User: The target is Interleukin-1, with this sequence: MELQKRIVDGELEDLFCEFKDKEAVKDPWNFRMWDIEQKYFVFENNDLIATPLDSRTPEQLMAVVPNDNLDFKNRPIFMGLTGKTKALSCLKSTTGEPQLVILENNIMDFYSDTKEFKNFSFYVFTRGSKSTCCFESAAFPGWFLSTSIHPNMLVGLCKLGGPEIILFHFEKVASTPK

The starting minibinder is: MPRRRWLEELASMSPDELIQYFAESGSWFKDLYVGFLSREDREIFKAILREKAARMSLEQKKRFIAALRQ

Structure prediction before any mutation:
Amino acid sequence: MELQKRIVDGELEDLFCEFKDKEAVKDPWNFRMWDIEQKYFVFENNDLIATPLDSRTPEQLMAVVPNDNLDFKNRPIFMGLTGKTKALSCLKSTTGEPQLVILENNIMDFYSDTKEFKNFSFYVFTRGSKSTCCFESAAFPGWFLSTSIHPNMLVGLCKLGGPEIILFHFEKVASTPK
Amino acid sequence: MPRRRWLEELASMSPDELIQYFAESGSWFKDLYVGFLSREDREIFKAILREKAARMSLEQKKRFIAALRQ
């Protein structure tokens, strides 16, 4: 048996053993999100806005749950606002274009259901660098979660190739104590 | 009750498809899905990975390690 084969098989077994968490967690994971121009999300007056970080306004963490009812190849997730019962959704506006709408929903309820909930779903793609992602609406292909190049504007949706920023840093935060 | 579509689709992949899937997904995504699995389903997930790895060449295993560690 070659030494290389034994080393590689040992590395694989070590990796597989890393999945042995003690207990299942049935809560959303919390993520920090900020765009590549260093704007963070803030929820204020029922609006989700992107703003340069300062010490006075705490950033809004994003709650994330997998969507196991859509084609997994595109890495579908539900997104909500940590600490609130609010979910991000993509709906047609009155002018017919997709828009981001924050709805009163608990994203864990979507996870428990057998429905696809495409309006509440985003596909996540790694883009640019290893640490940056874009978030495509599952209901409106070609439309992405976006922030304005100008500070203190609403988080929204933008067509691929449009003028808004669609690249985000996306970083898991340790579980919040209850 | 939630369906386990993710595990079923992973189990159906060839070794090369599985390696490519994890290479594209980023480590947080697999950890998120694994984190929502029951203890029993997590053991099924590991069994799937071991079964696929047993069918991999040495070169495929090196690529698989790289994809899982990213």

Reply: All structures and binding outcomes here are computed predictions, not measurements.

User: Binder Phe29 rests against target Arg75. What does Phe29Asp do?

Reply: The mutant ranks about the same, so the starting design stays. Asp29 forms a salt bridge with Arg75, perhaps just making up for the lost ring.

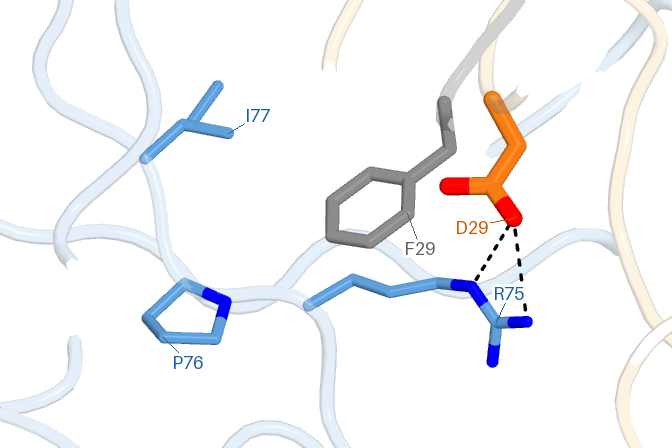
Phe29Asp beside target Arg75, Pro76 and Ile77, with the old side chain gray, the new one orange and target residues blue. The close-ups each come from a single predicted structure, whose polar contacts are dashed; the text goes by what most predictions agree on, which may be fewer bonds.

User: What about Tyr33Met? The tyrosine touches target Pro66 and hydrogen-bonds to the backbone of Asn67 and Pro76.

Reply: This is predicted to improve binding and becomes the best design so far. Met33 contacts target Pro66 and Asp68, while the binder's backbone gains hydrogen bonds from Gly35 to target Val25 and from Phe36 to target Tyr111. A flexible side chain may let this helix settle more snugly.

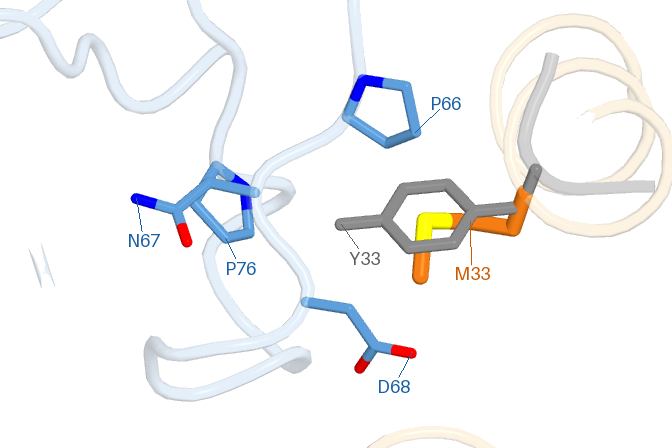
Tyr33Met with target Pro66, Asn67, Asp68 and Pro76.

User: Binder Phe45 lies against target Phe19. How does Phe45Ile fare?

Reply: It underperforms in silico and is dropped. Ile45 still reaches Phe19, but a smaller, branched side chain probably fits that ring less well than another aromatic does.

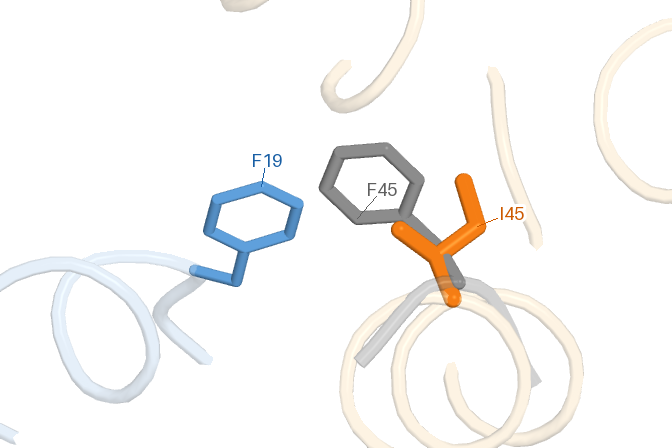
Phe45Ile beside target Phe19.

User: And Glu24Asp, where the glutamate only grazes target Arg75?

Reply: The ranking holds steady, and Glu24 stays. Aspartate is just as peripheral and has the same charge, which likely explains the tie.

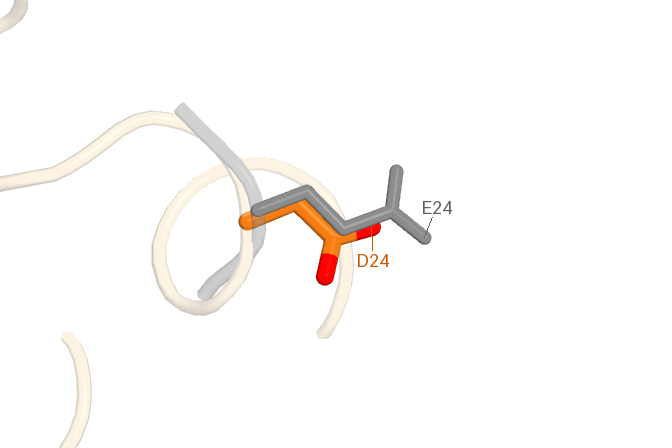
Glu24Asp, with no target residue near enough to draw.

User: Binder Lys62 contacts target Gln4 and Val8. What happens with Lys62Thr?

Reply: Predicted binding is essentially unchanged, so lysine remains. Thr62 merely brushes Val8, suggesting that the lysine's contacts count for little.

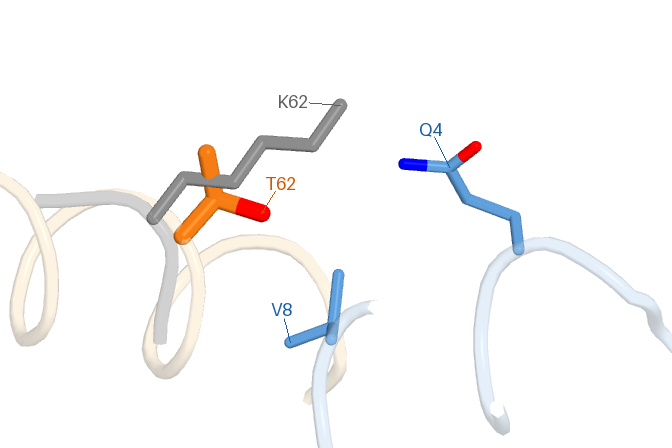
Lys62Thr near target Gln4 and Val8.

User: Suppose Lys62Arg comes with Phe64Leu, which replaces a ring touching target Leu12 and Phe16.

Reply: The pair ranks level with the best design so far and is not kept. Arg62 hydrogen-bonds to target Gln4, while Leu64 keeps Leu12 but loses Phe16. The effects could be small or could cancel.

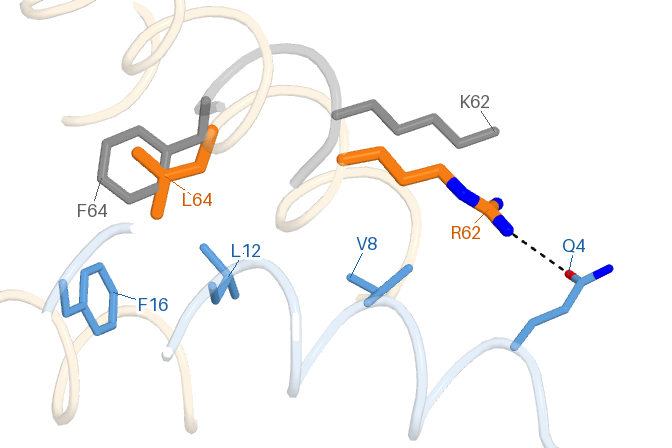
Lys62Arg and Phe64Leu with target Gln4, Val8, Leu12 and Phe16.

User: Lys46Glu reverses a charge next to target Phe19 and Lys20. What follows?

Reply: It is expected neither to help nor to hurt, and Lys46 stays. Glu46 touches only Lys20, whose opposite charge may offset the lost packing on Phe19.

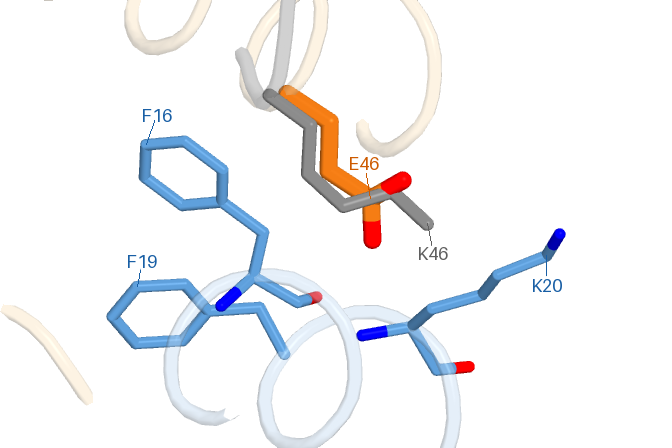
Lys46Glu near target Phe16, Phe19 and Lys20.

User: Binder Glu9, in the first helix, leans on target Phe72. How does Glu9Gly compare?

Reply: It ranks better and is carried forward. Gly9 hardly reaches Phe72, but binder Tyr21 now hydrogen-bonds to that residue's backbone and touches target Lys73, and binder Arg5 meets target Asp68. Removing an acid from beside target Asp71 and Phe72 may ease the approach.

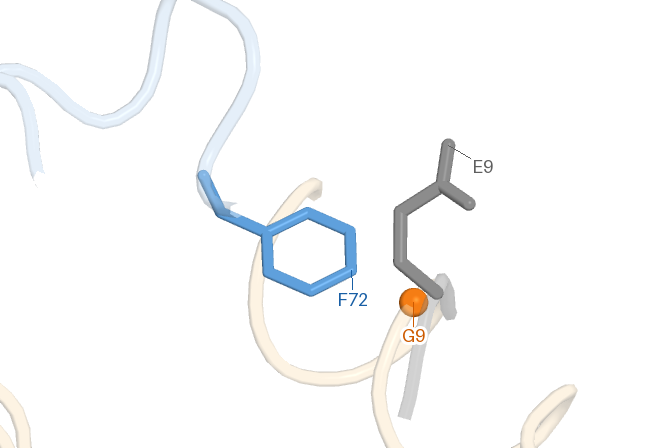
Glu9Gly beside target Phe72.

User: What of Leu32Tyr? The leucine sits against target Trp29 and Pro66.

Reply: This mutant ranks far worse, so Leu32 stays. Tyr32 adds target Phe31, Val64 and Val65, with a hydrogen bond to the Val65 backbone, but binder Asp31 loses target Trp29 and binder Met33 loses target Asp68. Despite its extra contacts, the larger ring may crowd the site and displace its neighbors.

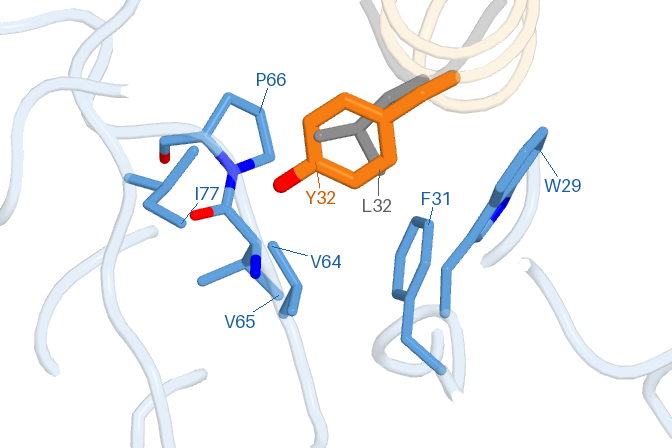
Leu32Tyr among target Trp29, Phe31, Val64, Val65 and Pro66.

User: Binder Met1 skims target Thr114. What if Met1Glu accompanies Phe64Leu, beside target Leu12 and Phe16?

Reply: There is no appreciable change in rank, and neither is adopted. Glu1 has no stable contact, and Leu64 again holds only Leu12. The ring at position 64 seems dispensable.

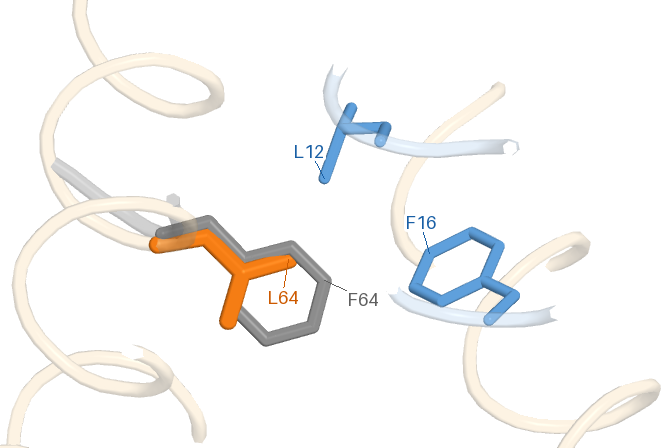
Phe64Leu with target Leu12 and Phe16.

User: Binder Lys30 touches target Phe19. Does Lys30Leu matter?

Reply: It performs about equally in silico, leaving Lys30 in place. Leu30 has no lasting target contact, so this position probably adds little to the grip on Phe19.

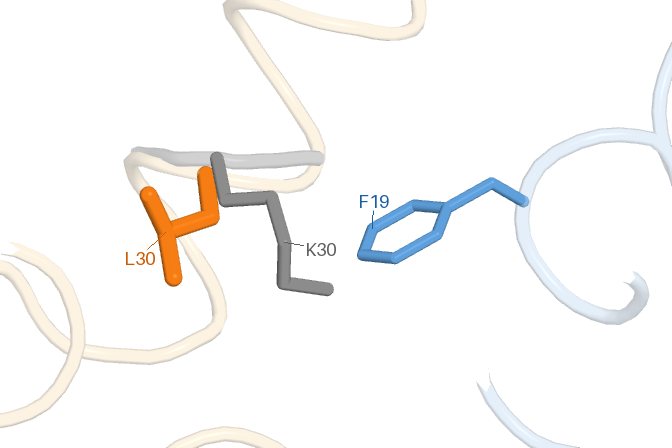
Lys30Leu near target Phe19.

User: How about Met13Leu, in a binder loop that meets target Phe72 and Lys73?

Reply: The mutant outperforms the best design so far in silico and replaces it. Leu13 touches just Phe72, while binder Trp28 gains target Cys133 and binder Phe29 gains target Ile77. The less flexible leucine may seat the binder better, though its own contacts don't explain the gain.

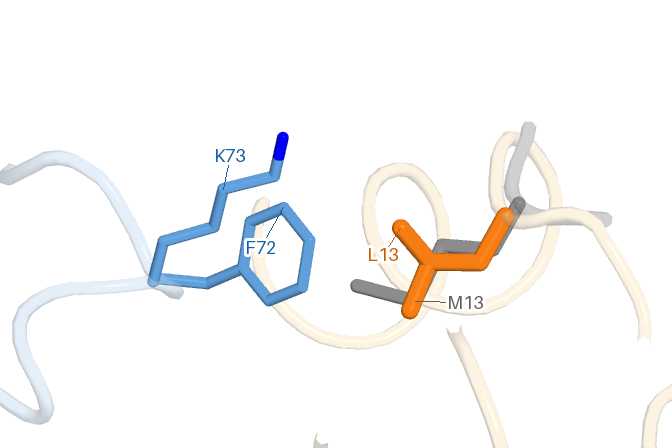
Met13Leu beside target Phe72 and Lys73.

User: Binder Arg42 lies along target Lys22 and hydrogen-bonds to its backbone. What does Arg42Lys change?

Reply: Predicted binding stays much the same, and arginine is retained. Lys42 preserves the charge and the hydrogen bond, which is apparently enough.

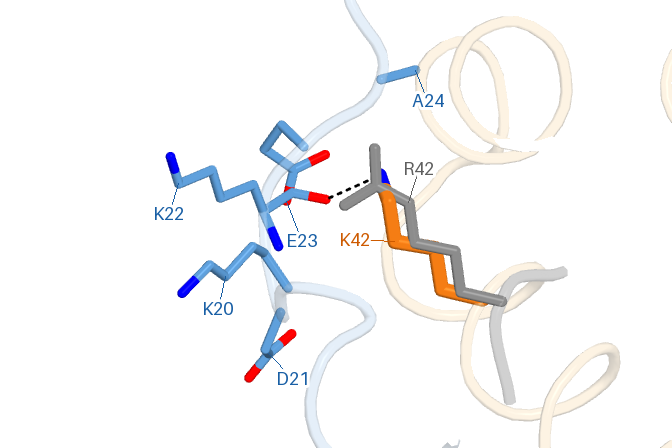
Arg42Lys beside the target loop from Lys20 to Ala24.

User: And Tyr21Arg? The tyrosine contacts target Phe72, Lys73 and Arg75, and hydrogen-bonds to the Phe72 backbone.

Reply: It is predicted to impair binding severely and is discarded. Arg21 still touches Phe72 and Lys73 and forms a salt bridge with target Asp71, but loses the hydrogen bond and Arg75. An ion pair is probably a poor substitute for the ring and hydroxyl, especially near positive target side chains.

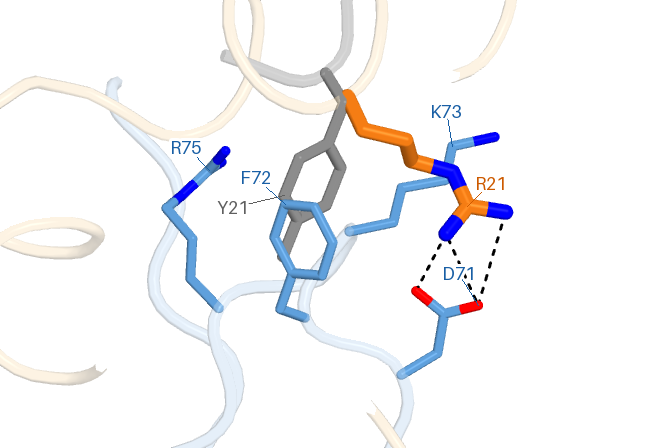
Tyr21Arg with target Asp71, Phe72, Lys73 and Arg75.

User: Binder Arg3 has no settled contact, and Gly35 shares a backbone hydrogen bond with target Val25. How do Arg3Leu and Gly35Ala do together?

Reply: They are expected to help, and both are kept. Leu3 nestles against target Pro66 and Asp68, its backbone hydrogen-bonding to the latter. Ala35 keeps its bond and adds packing on target Val25 and Trp29. Either new nonpolar contact could be responsible.

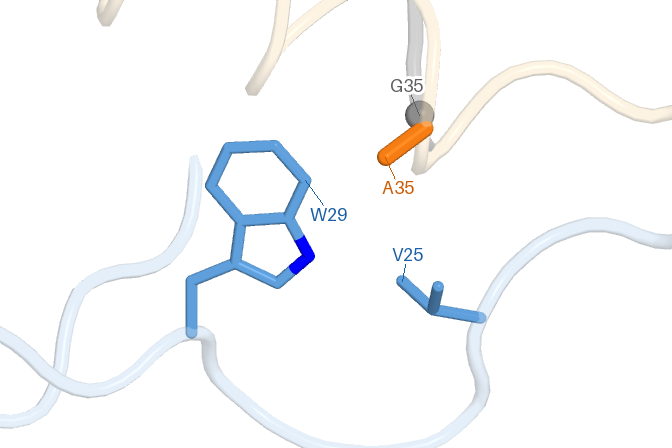
Gly35Ala beside target Val25 and Trp29.

User: What about Gly9Ala with Phe36Trp? Gly9 is at the fringe of target Phe72, and Phe36 touches target Val25, Val65, Pro66 and Tyr111.

Reply: The pair underperforms by a wide margin in silico and is dropped. Ala9 contacts Phe72, and Trp36 adds target Asp27, Pro28 and Met108, but binder Tyr21 loses target Arg75 and binder Ala35 loses its packing on Val25. Added bulk at either site may shift the binder; the two cannot be separated here.

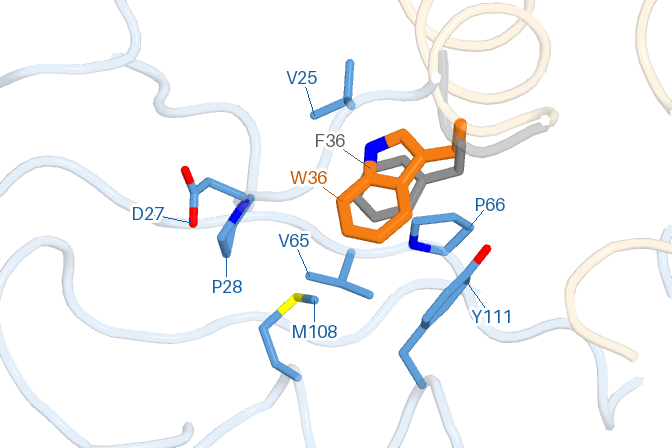
Phe36Trp among target Val25, Asp27, Pro28, Val65, Pro66, Met108 and Tyr111.

User: Binder Glu43 makes no consistent target contact. What does Glu43Arg do?

Reply: The rank is about the same, so Glu43 remains. Arg43 forms a salt bridge with target Asp21, possibly too exposed to water to add much.

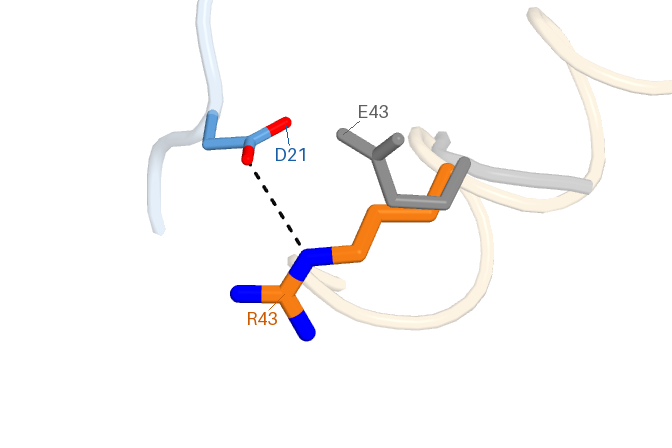
Glu43Arg beside target Asp21.

User: And Ala35Gly with Arg42Lys? Ala35 touches target Val25 and Trp29, while Arg42 touches target Phe19 and Lys22 and bonds to the backbone of Lys20 and Lys22.

Reply: This mutant roughly ties with the best design so far, which stands. Gly35 keeps only its backbone bond to Val25, and Lys42 only its bond to Lys22. Since Arg42Lys alone is also neutral, the alanine's methyl looks optional, pointing to Leu3 as the likelier source of the earlier gain.

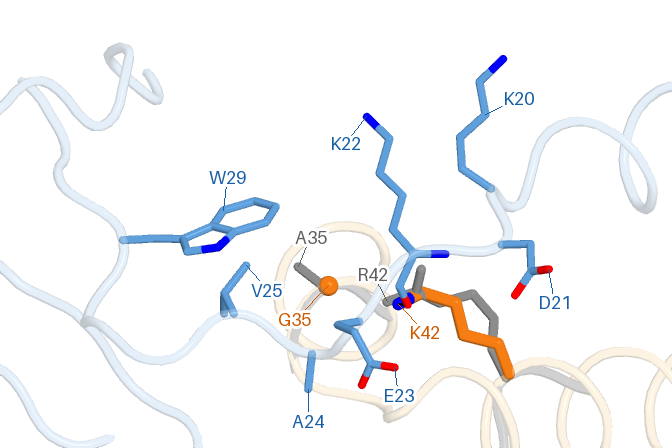
Ala35Gly and Arg42Lys with target Lys20 through Val25 and Trp29.

User: Which design is best overall?

Reply: The one carrying Arg3Leu, Glu9Gly, Met13Leu, Tyr33Met and Gly35Ala. It ranks far better than the start, and its interface is predicted with confidence. Its sequence is: MPLRRWLEGLASLSPDELIQYFAESGSWFKDLMVAFLSREDREIFKAILREKAARMSLEQKKRFIAALRQ

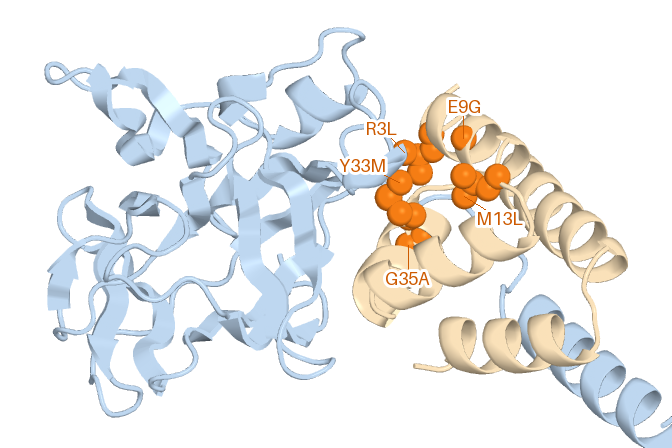
The whole final complex, with the target pale blue, the binder pale orange and side chains that differ from the start as orange spheres.

User: What does this target want from a binder?

Reply: The predictions favor closely fitted, mostly nonpolar side chains. Around target Trp29, Pro66 and Asp68, that means leucine at binder positions 3 and 32 and methionine at 33, with a small residue at 35 bonding through its backbone. Binder Phe36 shares this patch, and Trp28 covers target Phe31, Val124 and Phe170. Around target Phe72, they favor binder Tyr21, Leu13 and glycine over glutamate at 9.

Target Phe19 appears to prefer an aromatic partner at binder position 45. The target helix from Val8 to Phe16 is covered by binder Leu49, Leu58, Ile65 and Leu68, flanked by salt bridges from Arg50, Lys61 and Arg69, though no mutant tests these.

The predictions argue against tyrosine at 32, arginine at 21, isoleucine at 45, and enlarging 9 and 36 together. New salt bridges at 29 or 43 bring no expected benefit, and extra contacts appear to be worth little when neighboring residues lose theirs.